Designing a minibinder against a BrnT family toxin

A tryptophan stands out at this site, its broad indole ring projecting from a helix that also carries histidines and charged side chains. Beside that helix lie strands rich in arginine and tyrosine. Our target is a BrnT family toxin from the Microgenomates group, possibly a single domain of it. Every structure and binding outcome here is predicted, and none is measured.

The target sequence: MTRIEINNLVWNDWNVEHVKKHGLTKRIIENAILNIKAFRYGYRARIVLICEFKGNFISIVVDRKTEGKYYIVTARSADRKERKLTI

The starting binder, a helical protein of 91 residues: MEKEEEKRAIREIRRKAKELAELLQYLRDNASEEEVQKARDLLFDLIDMLALDIPYDSPEAPKLSNIVEALEKIAFRIKERLAREEEEEEQ

Folding the sequences together gives this model.
């Protein structure tokens, strides 16, 4: 299982604006990513992390970069299929 | 059922990618905040769908990923050009 530290997350204006479209903030994502309940692999170097924050499931997609860094590709409230991974 | 959902997602990604490509072509010769916002929304939708709605082992995933990546690079270049033109007009 992937363990991710907040200091290894890569943020830029693009991905901050992207997750904001889904009503999520950098702070929420940084807190949620500490509580991973399930994961699956995505295409190429991507990992879909199903995280829990304050009773809600949040899907966070990261792209693995060099030196243990992870780019935040997108995040959204987990849908039913994503939540089922946690059962 | 999941194969039918995958087919629908692939068709929608291709439809949105075509729409984004046409919009970016328009933006090469025009400056419009409304159309820039629309292009950004389409790009984010495509990124979401590719990341979450397509199985990682789908035979379509490599081609769709390459298309979206190419569109993202084009969108970034247009954004930089428009930002530069706005600064020059304000001087």

Each design is compared with the working design, the strongest predicted binder up to that point. Swaps always name binder residues.

Design 1. We begin with E69→D in helix 3, where the glutamate forms a salt bridge with target R44. Predicted binding is essentially unchanged, so we keep the starting binder. The aspartate makes the same bridge, and binder E72 gains a hydrogen bond to target W14. Apparently a shorter acid can still reach this arginine.

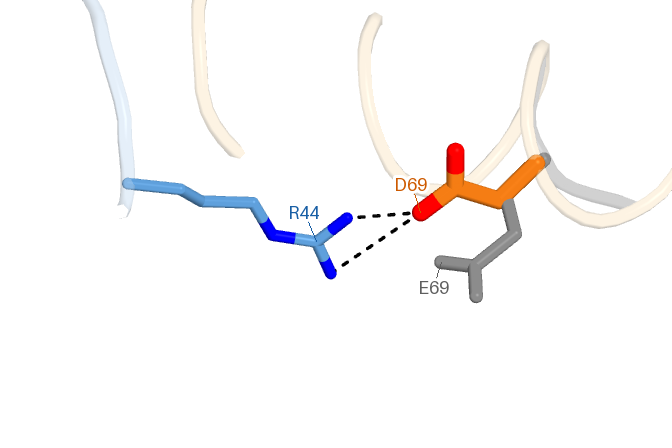
E69→D beside target R44, with the old side chain in gray, the new one in orange and target residues in blue. Here and below, any dashes link polar atoms that lie close in one sampled model; the text goes by what most predictions agree on, which may be fewer bonds.

Design 2. Next is L43→K/E69→Q. The leucine, in helix 2, rests against target W14, and the glutamate pairs with target R44. The modelled interaction gets weaker. The lysine still touches W14, but the glutamine only grazes R44. Losing that charge pair is a plausible cause, though the lysine may share the blame.

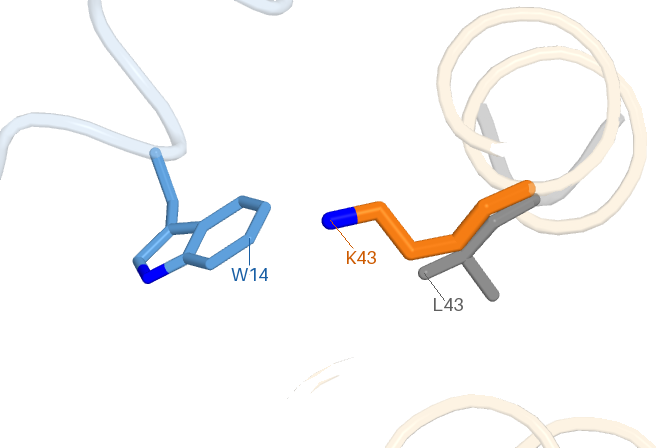
L43→K beside target W14.

Design 3. Now take L52→I/K79→L. L52, in helix 2, lies against target V48, V61 and R76, while K79, in helix 3, touches target W14. This design is less likely to bind, by the model. The new leucine keeps W14, but the isoleucine loses the valines, and binder D53 loses its salt bridge to R76. A side chain branched so near the backbone may fit poorly, although neither swap is tested alone.

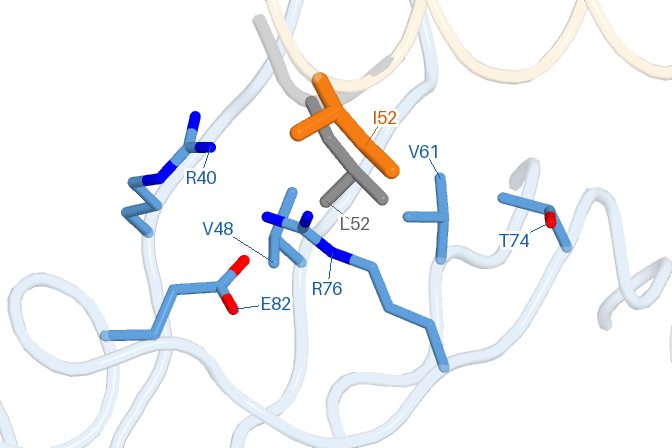
L52→I among target V48, V61, T74 and R76.

Design 4. L43→Q changes only the leucine against target W14. Predicted binding is improved, and this becomes the working design. The glutamine keeps the contact, binder I47 now reaches W14 too, and binder D53 no longer sits close to the like charge of target D79. Perhaps a neutral, polar side chain lets the helix settle better around the ring.

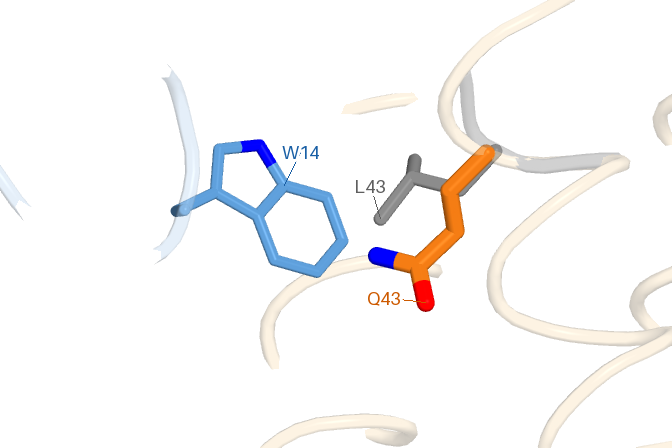
L43→Q beside target W14.

Design 5. Consider D48→E/L52→N/Y56→E. D48, in helix 2, hydrogen-bonds to target H18, H22 and T74. L52 covers target V48, V61 and R76, its backbone bonding to target R40, and the loop residue Y56 touches target G42. The result is a large predicted loss. The model cannot place the binder reliably, so we have no new contacts to read and cannot single out a swap.

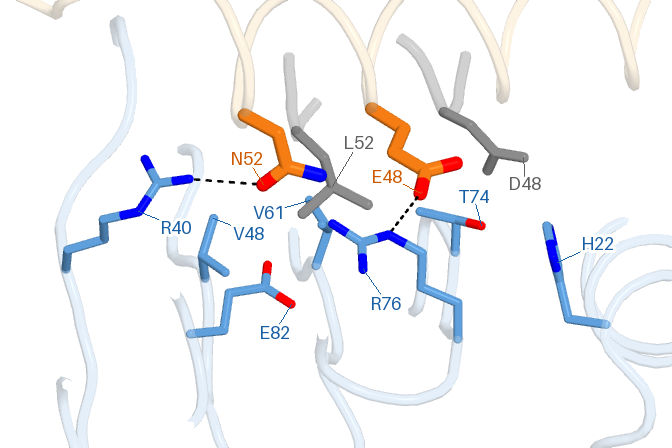
L52→N and D48→E near target H22, V61, T74 and R76.

Design 6. L52→F puts an aromatic ring where leucine meets target V48, V61 and R76. The modelled interaction holds about level, and leucine stays. Phenylalanine keeps V61 and R76 and adds target T74 and E82, but gives up V48, and several contacts elsewhere lapse, including the bridge from binder D53 to R76. The gains and losses seem to cancel.

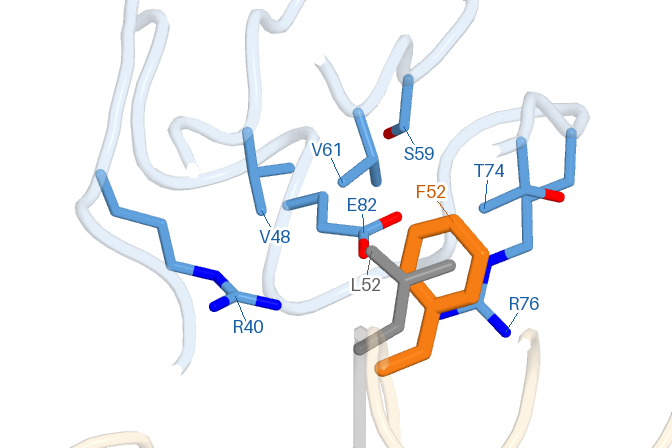
L52→F among target V48, V61, T74, R76 and E82.

Design 7. We turn to F44→H/L52→Q. F44, in helix 2, nestles among target W14, E17, H18 and K21, and L52 covers the target's valines and R76. Predicted binding is sharply reduced. Histidine keeps the phenylalanine's neighbours and hydrogen-bonds to H18, whereas glutamine retains only R76. Both swaps make a hydrophobic contact more polar, and either could be costly.

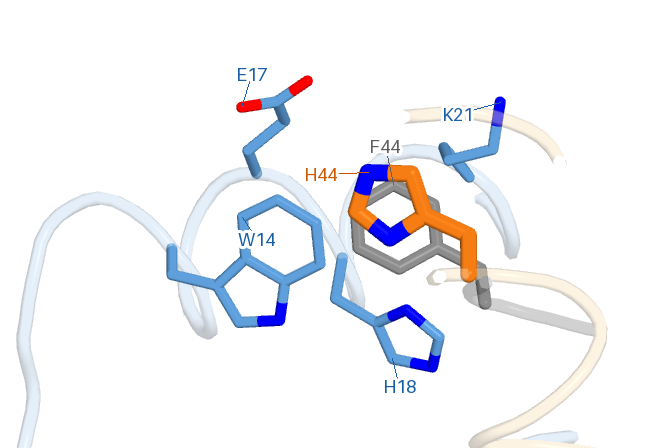
F44→H among target W14, E17, H18 and K21.

Design 8. E5→Y/D48→E/E69→Q alters acids in all three helices. E5 pairs with target K81, D48 bonds to target H18, H22 and T74, and E69 pairs with target R44. The model finds this design far less likely to bind and settles on no dependable arrangement. It shares D48→E with design 5, which raises suspicion, but it also removes charges used in salt bridges.

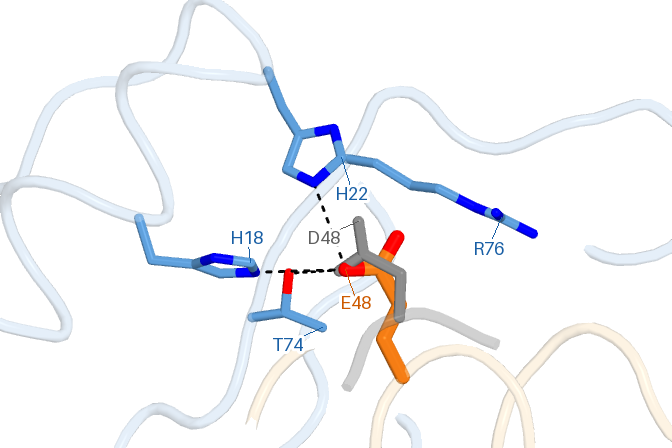
D48→E near target H18, H22, T74 and R76.

Design 9. L52→D, on its own, brings a negative charge to the leucine's place against target V48, V61 and R76. The modelled interaction gets much weaker. Aspartate does form a salt bridge with R76, but it leaves the valines, and binder A51 loses target V61 as well. We can infer that hydrophobic cover is worth more here than a charge pair.

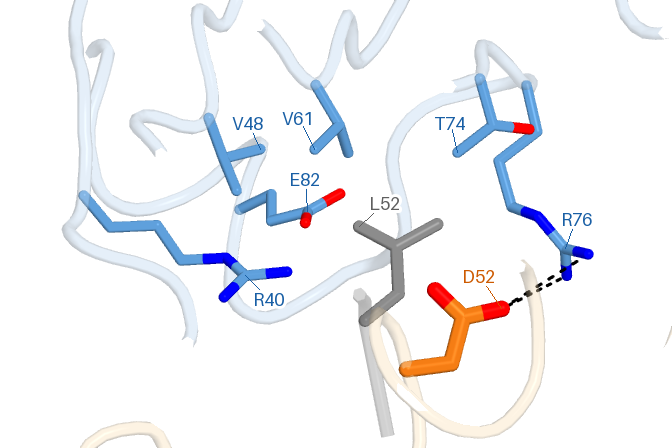
L52→D among target V48, V61 and R76.

Design 10. Here we have I47→L/Y56→H/S65→A. I47 touches target W14 and H18, Y56 touches target G42, and S65, in helix 3, meets target Y43 and hydrogen-bonds to target R44. Predicted binding is reduced. Histidine adds target Y41, but leucine loses W14, alanine loses the hydrogen bond, and binder A61 and P62 come away from Y43. Looser contact with the target's aromatic rings may be responsible.

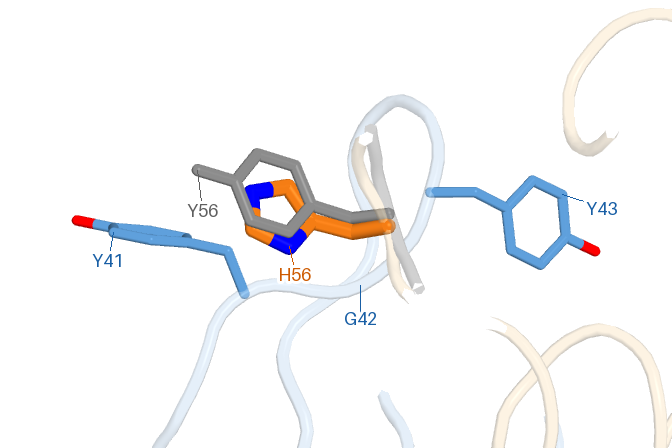
Y56→H beside target Y41, G42 and Y43.

Design 11. In Q37→R/D48→E, both in helix 2, the glutamine has no lasting target contact, while the aspartate bonds to target H18, H22 and T74. We see a large predicted loss. The arginine makes no lasting contact either. The glutamate keeps H22 and T74 and pairs with target R76, but loses H18, while binder Q43 and F44 shift on the target helix. Its extra methylene probably pushes the interface out of register, which would also fit designs 5 and 8.

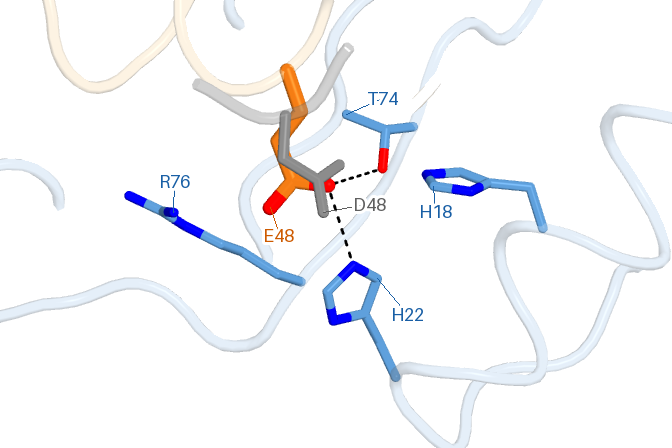
D48→E among target H18, H22, T74 and R76.

Design 12. S65→A alone trims the serine that touches target Y43 and bonds to target R44. By the model, binding is about as likely as before, and the swap is not kept. Alanine preserves the Y43 contact without the hydrogen bond. That bond looks dispensable, which points toward the other swaps in design 10.

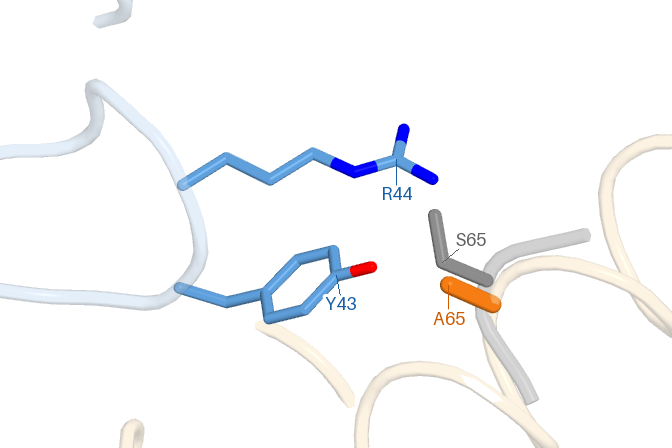
S65→A beside target Y43 and R44.

Design 13. P55→E replaces a loop proline that has no regular contact with the target. Predicted binding hardly moves, so the proline remains. The glutamate pairs with target K81, but binder E5 loses its own bridge to that lysine, and binder D53 again approaches target D79. One charge pair seems simply to replace another.

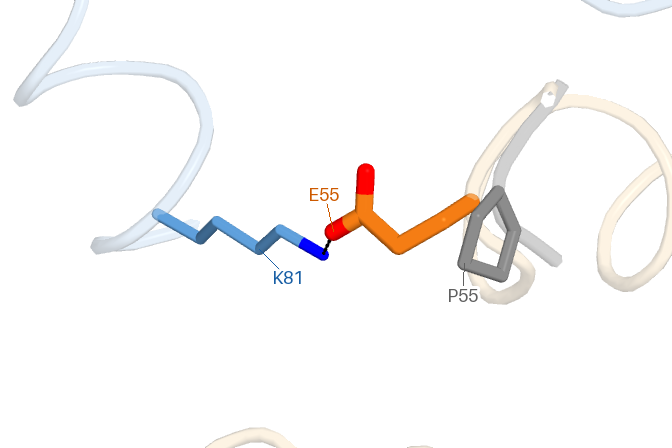
P55→E beside target K81.

Design 14. L52→E/Y56→S/E69→Y changes the leucine over the target's valines, the tyrosine against target G42 and the acid paired with target R44. The modelled interaction weakens greatly, and the binder's position becomes uncertain. An acid at 52 recalls design 9, but the other swaps could contribute too.

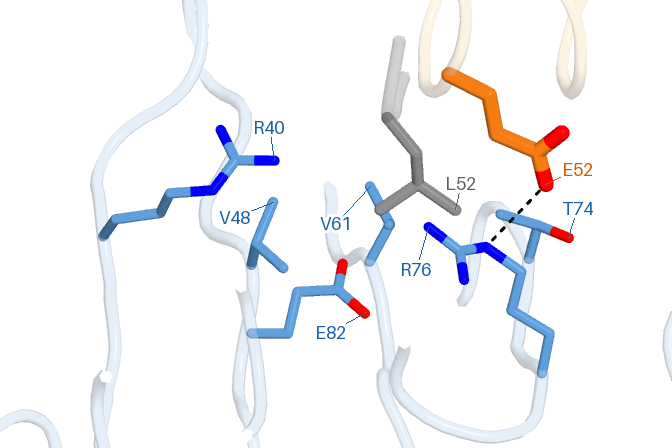
L52→E near target V48, V61 and R76.

Design 15. With F44→L/L52→M/Y56→H, we change the ring beside target W14 and H18, the leucine over target V61 and the tyrosine at target G42. Predicted binding falls steeply, with no trustworthy placement to inspect. Positions 44 and 52 both remain hydrophobic, so shape may matter as well, though the histidine's part is unresolved.

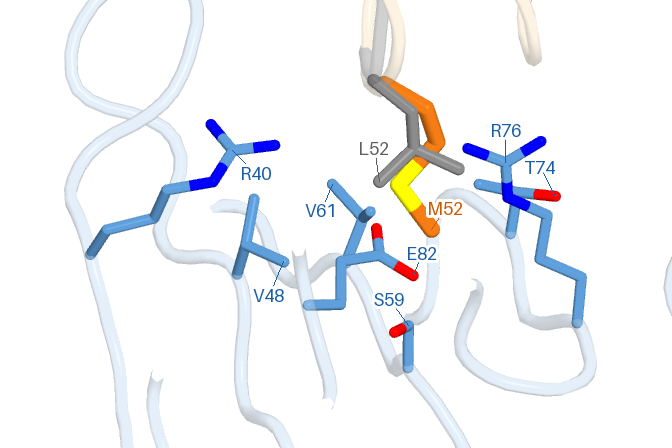
L52→M near target V48, V61, T74 and R76.

Design 16. Now comes R40→Q/I54→V/A61→V. Binder R40, in helix 2, touches target W14, I54 sits in the loop without a steady partner, and A61, in helix 3, touches target Y43. This is a predicted gain, and all three swaps enter the working design. The new residues have the same partners as the old, and the backbone bond from binder L52 to target R40 disappears. These contacts do not explain the gain or tell us which swap earns it.

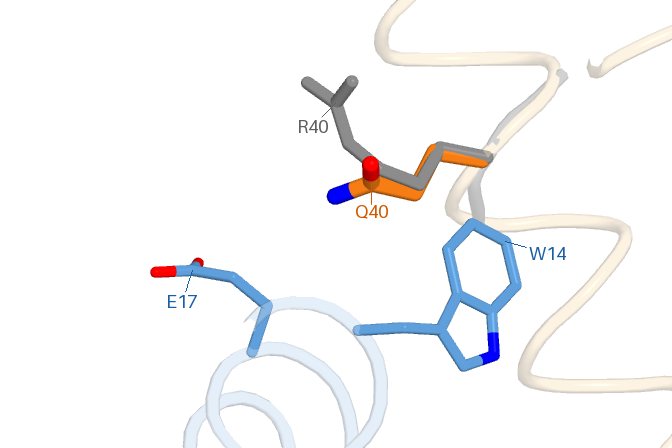
R40→Q in the binder, beside target W14 and E17.

Design 17. K7→R/E90→A changes residues in helices 1 and 3 that make no sustained contact with the target. Predicted binding is effectively unchanged, and we keep neither swap. The replacements also stay clear of the target, which probably accounts for the result.

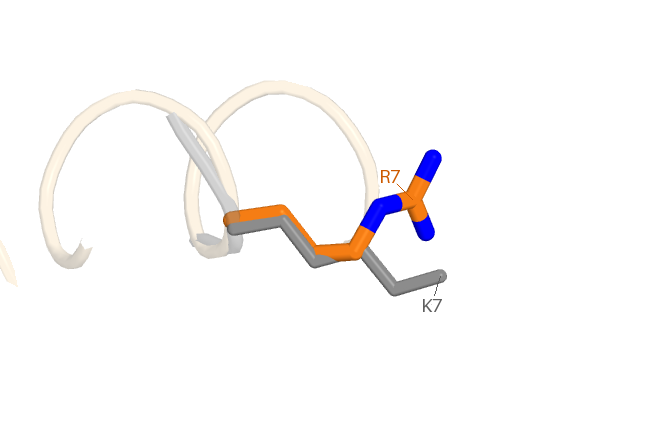
K7→R, with no target residue close enough to be drawn.

Design 18. In L52→F/S65→Q, the leucine lies against target V48, V61 and R76, and the serine now touches only target Y43. The modelled interaction gets stronger, and both swaps are carried forward. Phenylalanine covers V61, R76 and target T74, while glutamine keeps Y43. Binder Q40 gains a hydrogen bond to target E17 and binder I47 reaches T74, although backbone bonds to the target helix lapse. Since L52→F alone was neutral earlier, the gain may come from the glutamine, the pairing or the swaps of design 16.

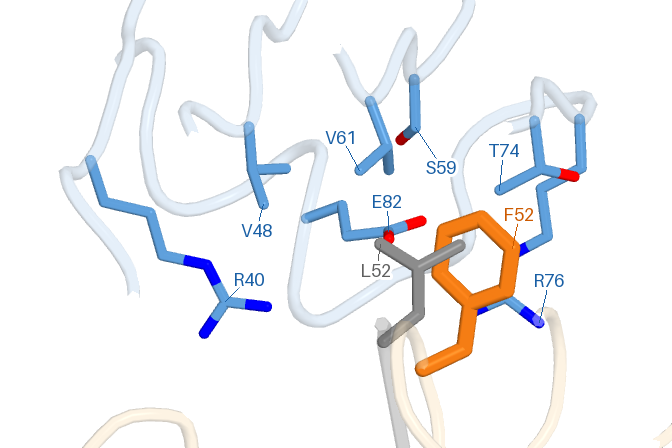
L52→F among target V48, V61, T74 and R76.

Design 19. Take D48→T/F76→T/K79→H. D48 bonds to target H18, H22 and T74. In helix 3, F76 and K79 flank target W14, and K79 also pairs with target E17. The design is much less likely to bind, by the model, which offers no reliable complex. Disturbing both the hydrogen-bond network and the tryptophan's cover is a likely reason, but we cannot separate them.

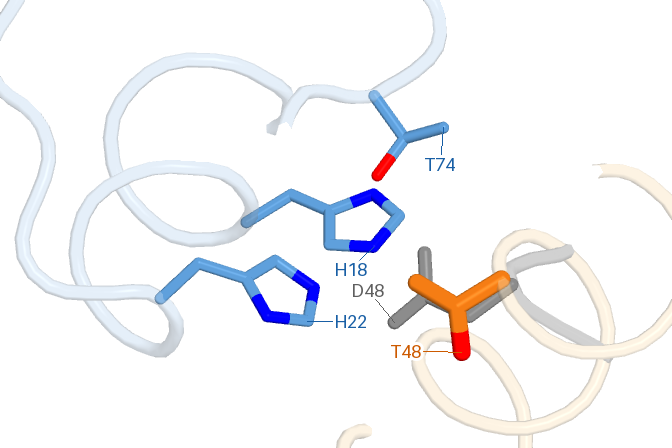
D48→T near target H18, H22 and T74, with the variant laid onto the earlier design's pose.

Design 18 is the best overall, carrying R40→Q/L43→Q/L52→F/I54→V/A61→V/S65→Q. Its interface is modelled with confidence, and its predicted binding is far better than that of the starting binder.

Its sequence: MEKEEEKRAIREIRRKAKELAELLQYLRDNASEEEVQKAQDLQFDLIDMLAFDVPYDSPEVPKLQNIVEALEKIAFRIKERLAREEEEEEQ

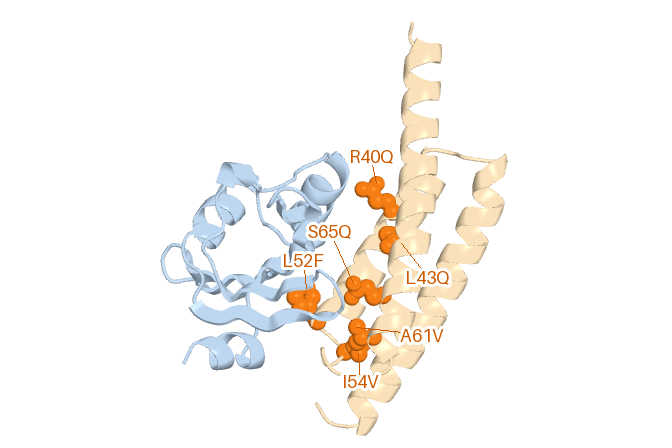
The whole final complex, with the target in pale blue, the binder in pale orange and side chains that differ from the start as orange spheres.

So what does this target want? The predictions favor surrounding its W14 with the binder's aromatic F44 and F76, the long chain of K79 and glutamines at 40 and 43, of which only 43 is shown to help alone. They favor aspartate at binder 48, bonded to target H18, H22 and T74, with I47 alongside. Over target V61 and R76, they favor leucine or phenylalanine at binder 52. Farther along, binder P62 and Q65 rest on target Y43, and an acid of either length at binder 69 pairs with target R44.

The predictions argue against a charged or polar residue at binder 52, and against lengthening the acid at 48. Replacing binder F44 or Y56, or removing the charge at 69, also accompanies predicted losses, though only in combined swaps. Above all, they favor preserving the close fit at the center, since no new salt bridge tried here makes up for disturbing it.